# Reading a nanobody interface on MafB

The target is the bacterial protein MafB, or possibly a single domain of it. The site combines a helical face, carrying hydrophobic side chains around a glutamate, with a neighbouring patch of strands and loops. The binder is a 126-residue nanobody that reaches this surface with all three CDRs. Every structure and outcome here is a computational prediction, and none comes from an experiment.

Target sequence: MPEKTVVNQPVGLGSTGRTIPNNLNEKLAMEQALSNPAVGRSLDIPMTDSRWPASDGWVKMSQNINGIEIHYLRNTNTGAVDDFKFK

Starting nanobody: QVQLVESGGGLVQPGGSLRLSCAASGSIPLIIRMGWYRQAPGKQRELVAHILLFGTTKYADSVKGRFTISRDNAKNTVYLQMNSLKPEDTAVYYCNEKALRYDSRGYYYPSDDDSWGQGTQVTVSS

Co-folded model of the target and the binder:
Amino acid sequence: MPEKTVVNQPVGLGSTGRTIPNNLNEKLAMEQALSNPAVGRSLDIPMTDSRWPASDGWVKMSQNINGIEIHYLRNTNTGAVDDFKFK
Amino acid sequence: QVQLVESGGGLVQPGGSLRLSCAASGSIPLIIRMGWYRQAPGKQRELVAHILLFGTTKYADSVKGRFTISRDNAKNTVYLQMNSLKPEDTAVYYCNEKALRYDSRGYYYPSDDDSWGQGTQVTVSS
């Protein structure tokens, strides 16, 4: 079973940033971003990590929720998501 | 495909207690929100309680102080401890979840709709 299923840990345990919320606003923001990832904005920043190749359809995404900036990745071909983190 | 299986309903006297369980099965999901709704005959389905990924809870006013929601992430299970039951708590109780589905390639997929269980009857005899 892949190691991404998380007991007592936040979603998006990729190595690219902070995944643990520091306060209630960050908890609610991450929960909202996870619940509706398709509504985020695409970032015009090239994919450079081979785990998520642009050729497979991966793009960088952003949501700002109550001043909390959250970045993640979305595959535009499949709808898959990964690497949620605070900025 | 996530499947939700409720248990723990039944017949109880006023003032009694019940503990509902709802287990998620199938591909191991990342569960963002789990909760309980209830529907009495002739009434709209209403939220009873939910618990979010990071532990934030919400309760209907009518159950605050009597009901407690909790989750066991290792078992993908949510519990509803119902104490001091009243006849007006009589309803079918439904488990509900919002989750990201985990696939065999190691990625998560959002689902378009919440998942719902089949329901478990709670009857509090007056």

Numbering is sequential along each chain, with no antibody scheme applied. Residues belong to the binder unless marked as the target's or MafB's. Each design is made from, and compared with, the parent sequence, meaning the best one so far.

## The helical face and the strand edge

The first design combines L30T, K98L and Y108K. In the parent sequence, L30 of CDR1 rests on MafB V11, while in CDR3, K98 lies against MafB S35 and Y108 forms a main-chain hydrogen bond with MafB V81. Against the parent sequence, this variant is predicted to bind more weakly.

L98 still meets MafB S35, but T30 and K108 only graze the surface. The nanobody shifts, losing both the main-chain pairing and the hydrogen bond from Y107 to the backbone of MafB R51. That loosening of CDR3 may explain the result, though no single substitution can be blamed.

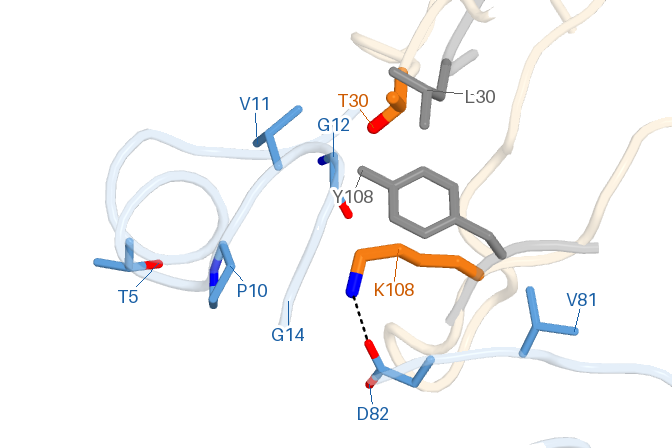
Y108K and L30T near MafB V11, G12 and V81, with old side chains in gray, new ones in orange and target residues in blue. Dashes in these pictures mark polar contacts in a single prediction; the text counts only contacts that most of the models share.

Next come F54M and Y107T. F54, in CDR2, sits among MafB P21, K27, M30 and E31, and its backbone hydrogen-bonds to that glutamate. Y107 leans on MafB W58 as well as bonding to MafB R51. Should both substitutions be made, recognition is expected to deteriorate sharply. No reliable pose emerges, so I can only suspect that removing a ring from each of two loops costs too much buried surface.

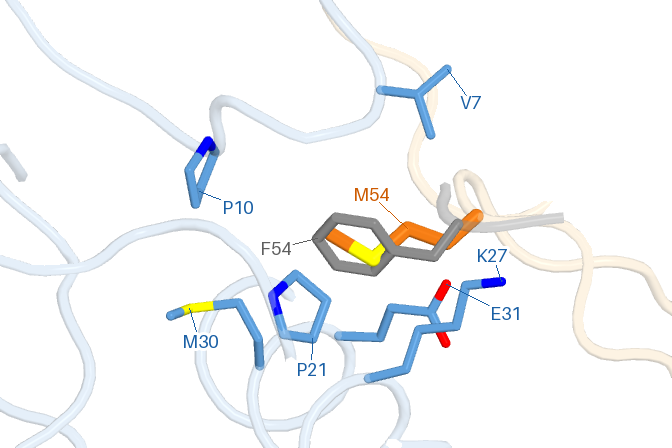
F54M among MafB P21, K27, M30 and E31.

I32E and L100G alter CDR1 and CDR3 together. I32 lies across MafB E31, L34 and S35, whereas L100 only brushes MafB L34 and V81. When it comes to this pair, predicted binding gets much worse, and the nanobody cannot be placed with confidence. A carboxylate beside MafB E31 could be repelled, and glycine could slacken CDR3.

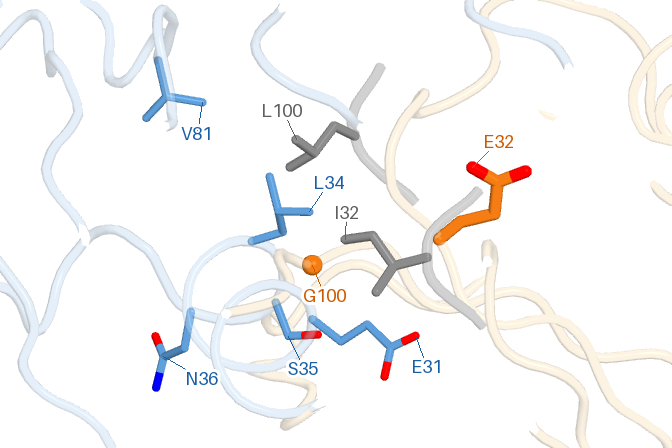
I32E and L100G laid onto the parent pose, near MafB E31, L34, S35 and V81.

L100V changes that lightly touching leucine alone. With valine on the binder, modelled binding is down from the parent sequence, and the docking is uncertain. The slender contacts at this position do not explain the loss.

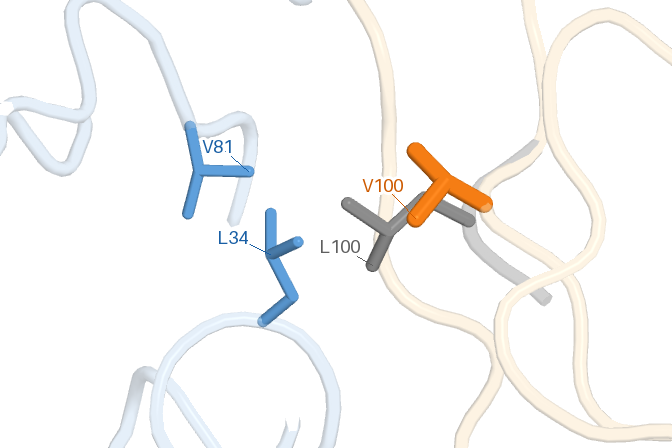
L100V beside MafB L34 and V81.

L100K puts a long, charged side chain in the same spot near MafB L34 and V81. This variant is computed to be affinity-lowering, again without a dependable pose. Since neither a smaller hydrophobe nor lysine stands in for it, leucine may help to hold CDR3 in shape.

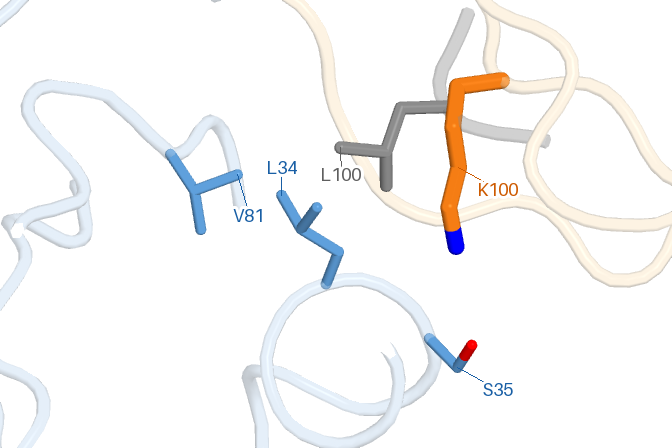
L100K near MafB L34, S35 and V81.

L30G removes the side chain resting on MafB V11, and Y107F takes the hydroxyl from the tyrosine that meets MafB R51 and W58. The prediction is impaired binding. In a shifted pose, F107 sits against MafB W52, W58 and D82 without the hydrogen bond, and G30 makes no lasting contact. Either loss could outweigh the new ring packing.

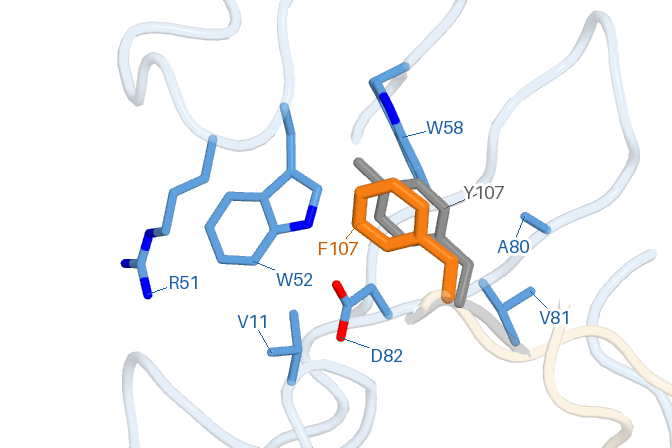
Y107F with MafB R51, W52, W58 and D82.

I32K and F54W both face the helix, where isoleucine covers MafB E31, L34 and S35 and phenylalanine lies by MafB K27 and M30. Compared with the parent sequence, the variant is predicted to bind far more weakly. No credible pose is found, so there is no sign that lysine pairs with MafB E31. Burying its charge may be costly, or the indole may be too large for its niche.

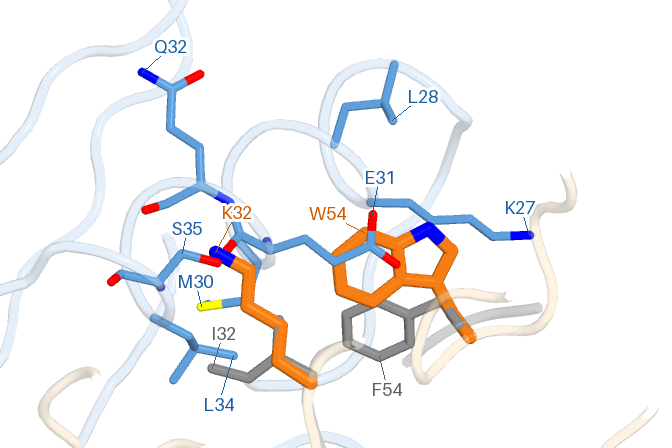
F54W and I32K laid onto the parent pose, with MafB K27, M30, E31 and L34.

## CDR3 and the rim of the site

The next design carries L53W, Y108R and Y109F. L53 touches MafB E31 and bonds to it through the backbone, Y108 pairs with MafB V81, and Y109 covers MafB T78 and A80. With these substitutions, recognition is expected to deteriorate.

As the pose moves, W53 only skims MafB E31, F109 keeps just MafB A80, and K98 leaves MafB S35. R108 retains the pairing and reaches MafB G12, and T56 gains a hydrogen bond to MafB E31, but these gains apparently fall short of the losses.

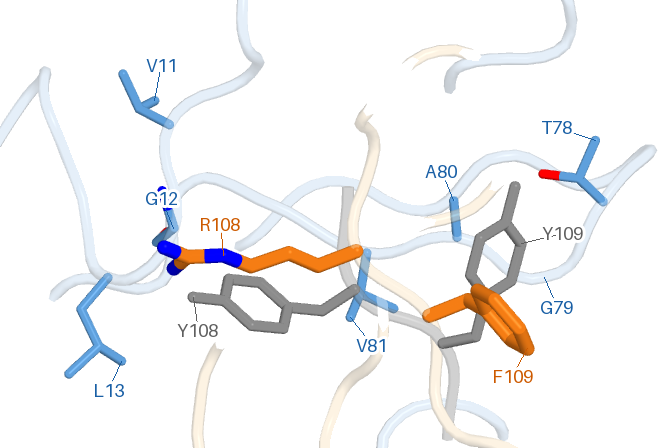
Y108R and Y109F near MafB G12, T78, A80 and V81.

F54Q replaces the ring on the helical face with an amide, while P110F replaces the proline that sits on MafB P37. For this pair, computed binding gets much worse, with no trustworthy pose. Glutamine would seem a poor match for a largely apolar niche, but losing proline's restraint on CDR3 could also contribute.

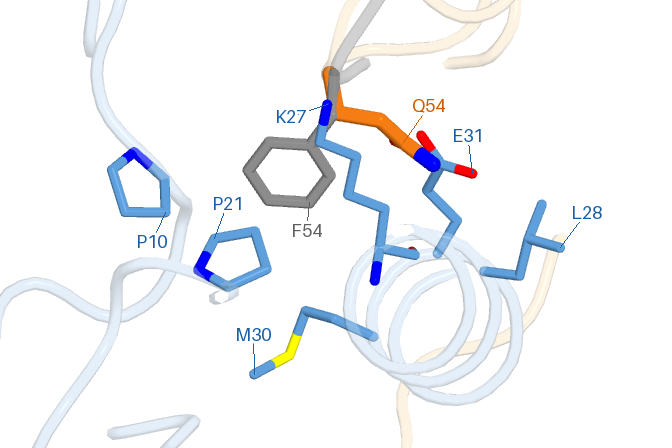
F54Q laid onto the parent pose, among MafB P21, K27, M30 and E31.

R101E reverses the charge of a CDR3 residue with no persistent target contact. Predicted binding is flat, and the parent sequence is kept. The glutamate also stays clear of the target, which probably explains why the sign of the charge matters so little.

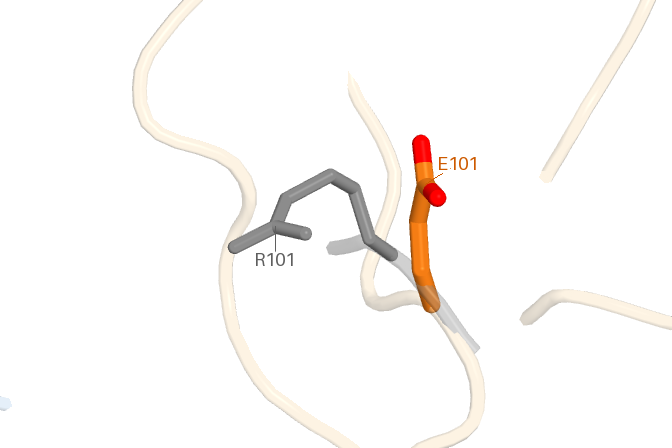
R101E, with no target residue close enough to be drawn.

I32V, Y107H and Y108Q arrive together. The original residues meet, respectively, the helix around MafB L34, MafB R51 and W58, and the backbone of MafB V81. The variant is modelled as roughly affinity-preserving and is not carried forward.

The interface does rearrange. V32 keeps only MafB L34, H107 moves to MafB A80, and L30 leaves MafB V11. Q108 takes up that valine, bonds to the backbone of MafB G12 and preserves the main-chain pairing. I read this as compensation, which suggests that the Y107 hydrogen bond is dispensable in some settings.

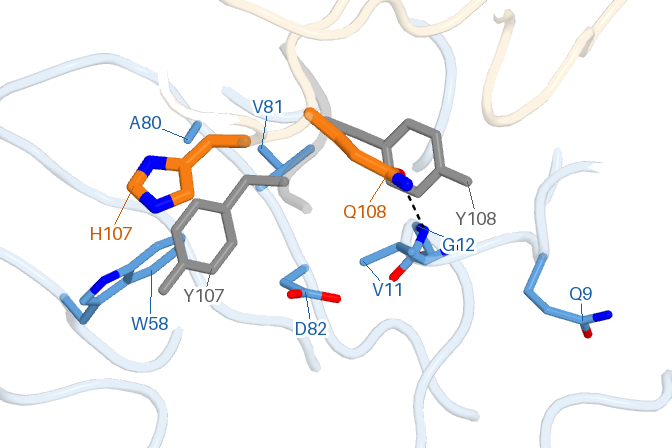
Y108Q and Y107H with MafB V11, G12, W58, A80 and V81.

L30W and Y108W enlarge the residues that meet MafB V11 and V81. The calculation gives impaired binding. Both indoles find partners, W30 on MafB P10 and L34 and W108 on MafB V11 and G12, and the main-chain pairing survives. However, L53 loses its backbone bond to MafB E31, so extra bulk at the rim may disturb how CDR2 sits.

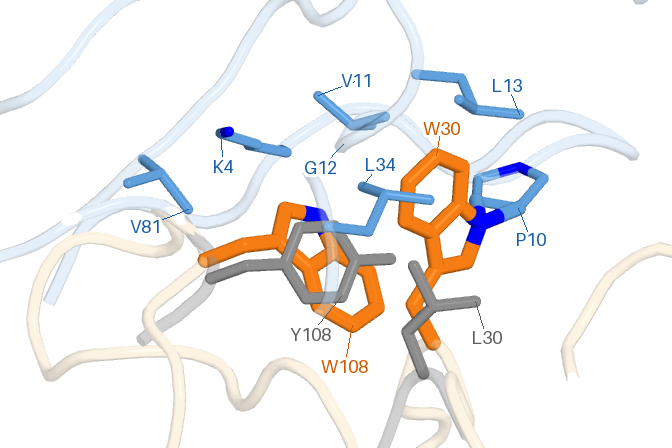
Y108W and L30W near MafB P10, V11, G12 and L34.

I28D changes a CDR1 residue with no stable contact, alongside Y107R at MafB R51 and W58 and P110G at MafB P37. This variant is predicted to bind more weakly than the parent sequence, and its placement is unresolved. An arginine near MafB R51 and a more flexible CDR3 are both plausible liabilities.

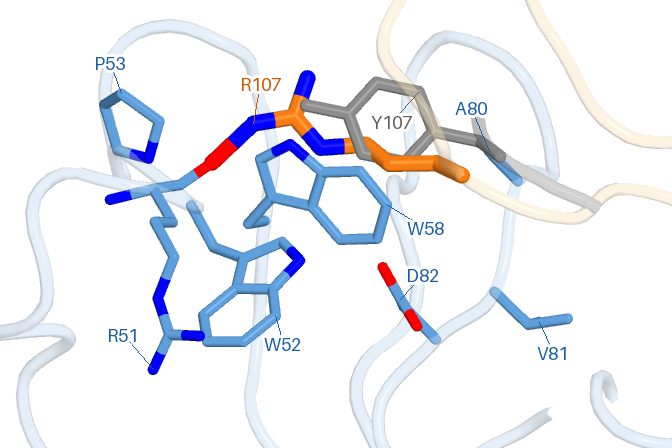
Y107R near MafB R51, W52, W58 and D82.

## CDR2 along the helix

T56I, R101E and S111L come next. T56, in CDR2, just reaches MafB L24, and neither CDR3 residue holds a contact. Should all three be made, recognition is expected to improve, and this design becomes the parent sequence.

I56 now lies on MafB L24, K27 and L28, where two leucines and the aliphatic stem of a lysine suit a hydrophobic partner. Y107 also gains contact with MafB D82, while E101 and L111 stay off the target. R101E alone is neutral, so T56I is the likeliest contributor, but its effect is not separated from that of S111L.

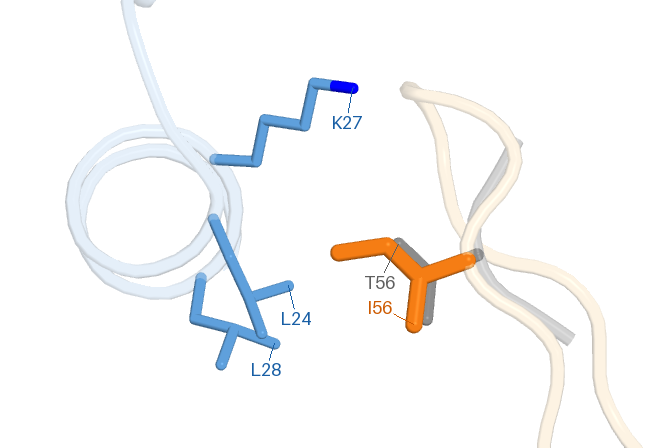
T56I beside MafB L24, K27 and L28.

L52S shrinks a CDR2 leucine that presses against MafB E31. Here predicted binding gets better, and the serine joins the parent sequence. S52 hydrogen-bonds to the glutamate as the pose adjusts, and Y109 gives up a contact with MafB G79. The likely gain is that a carboxylate previously screened by hydrocarbon now has a polar partner.

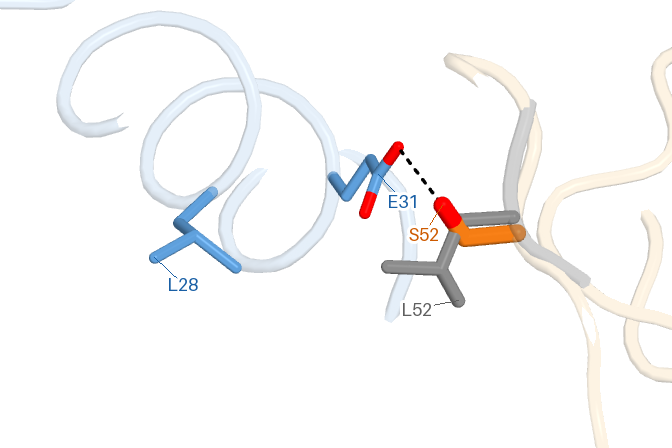
L52S with MafB L28 and E31.

F54M is now tried alone, replacing the ring set among MafB P21, K27, M30 and E31. With methionine on the binder, modelled binding is far down. In a shifted pose, M54 keeps the backbone bond and still touches MafB K27 and E31, but loses MafB P21 and M30. Hydrophobicity alone seems insufficient, as a thin, flexible chain cannot fill this niche like a phenyl ring.

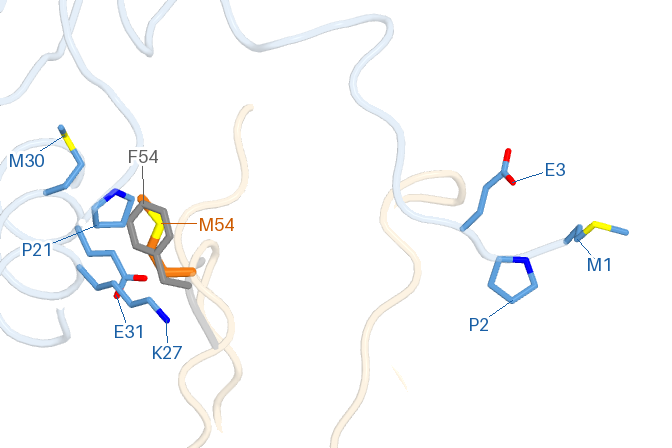
F54M with MafB P21, K27, M30 and E31.

F54N changes the same ring, and Y107D changes the tyrosine that now rests on MafB W52, W58 and D82 while bonding to MafB R51. The pair is computed to be strongly affinity-lowering, and no convincing complex forms. Both aromatic surfaces are gone, and the aspartate may also be repelled by MafB D82.

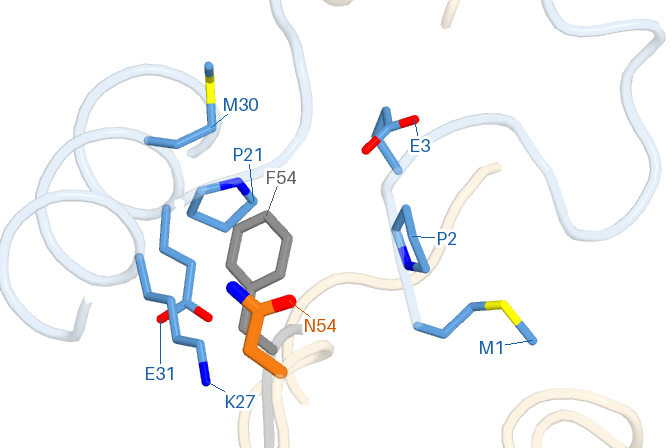
F54N laid onto the parent pose, near MafB P21, K27, M30 and E31.

## The strand edge and the N-terminal loop

Y102V and Y109L replace two CDR3 tyrosines, the first grazing MafB N8 and the second resting on MafB A80. The prediction is improved binding, and both substitutions enter the parent sequence.

V102 has no lasting contact, and L109 only brushes MafB T78, G79 and A80, so their own contacts do not explain the gain. The pose shifts, however, and P110 now reaches MafB V81. Smaller side chains may let the loop settle against the strand, though I cannot say which substitution matters.

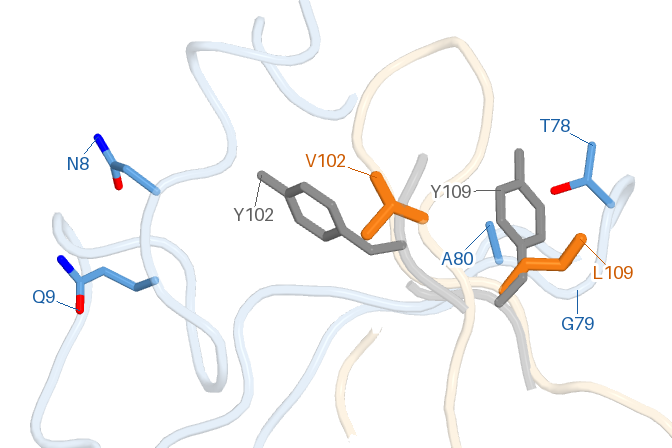
Y109L and Y102V near MafB N8, T78, G79 and A80.

L53G is combined with Y108R. By now L53 only skims MafB V11, E31 and L34, while Y108 both lies against MafB V81 and pairs with its backbone. Against the parent sequence, this variant is predicted to bind far more weakly.

R108 keeps the pairing but moves its side chain to MafB V11, touching it and bonding to its backbone. G53 grazes MafB N8 and E31, and S52 adds packing against that glutamate. These contacts hardly account for so large a drop. Glycine may loosen CDR2 between S52 and F54, or the tyrosine's packing may be missed.

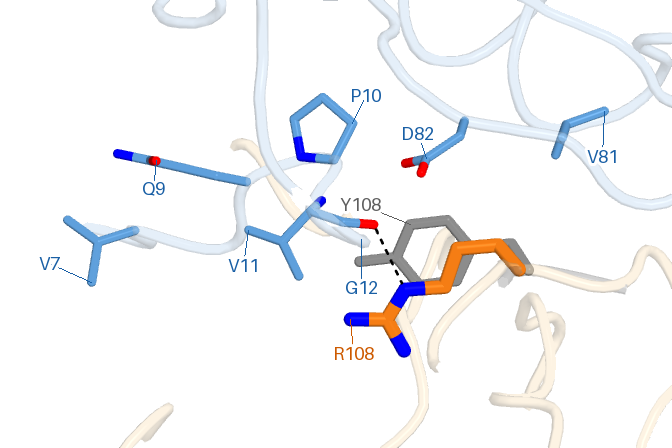
Y108R near MafB V11, G12 and V81.

## The interface as a whole

The best design carries L52S, T56I, R101E, Y102V, Y109L and S111L. It is predicted to bind far better than the starting nanobody, and its interface is modelled with confidence.

Final nanobody: QVQLVESGGGLVQPGGSLRLSCAASGSIPLIIRMGWYRQAPGKQRELVAHISLFGITKYADSVKGRFTISRDNAKNTVYLQMNSLKPEDTAVYYCNEKALEVDSRGYYLPLDDDSWGQGTQVTVSS

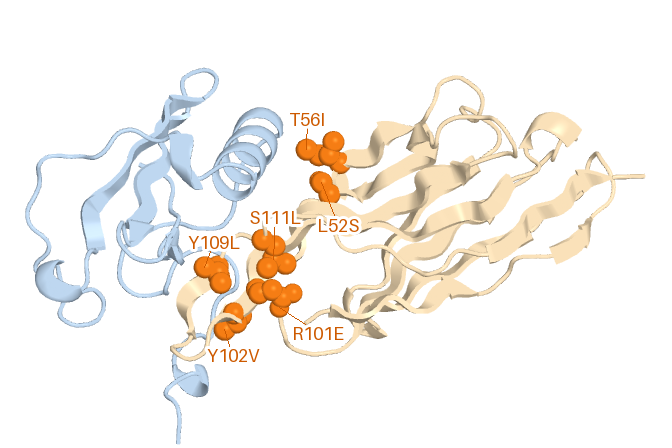
The whole final complex, with MafB in pale blue, the nanobody in pale orange and side chains that differ from the start as orange spheres.

On the helical face, the predictions favor phenylalanine at binder position 54 and a small hydrogen-bonding side chain at 52, facing MafB E31. Single substitutions support both choices. Less directly, they favor aliphatic residues at 56, over MafB L24 and L28, and at 30 and 32, around MafB V11 and L34.

In CDR3, the favored arrangement has Y107 against MafB W52 and W58, the backbone of Y108 paired with MafB V81, P110 on MafB P37 and V81, and K98 on MafB S35. Leucine is preferred at 100 despite its light contacts, smaller residues at 102 and 109 are favored as a pair, and 101 accepts either charge.

The predictions argue most directly against replacing F54 or L100. From combined substitutions only, they also discourage charge at 32, glycine or tryptophan at 30 and 53, and basic residues or tryptophan at 108. Added contacts at the rim do not by themselves mean better predicted binding, so the safer course is to keep CDR2 seated on the helix and CDR3 paired with the strand.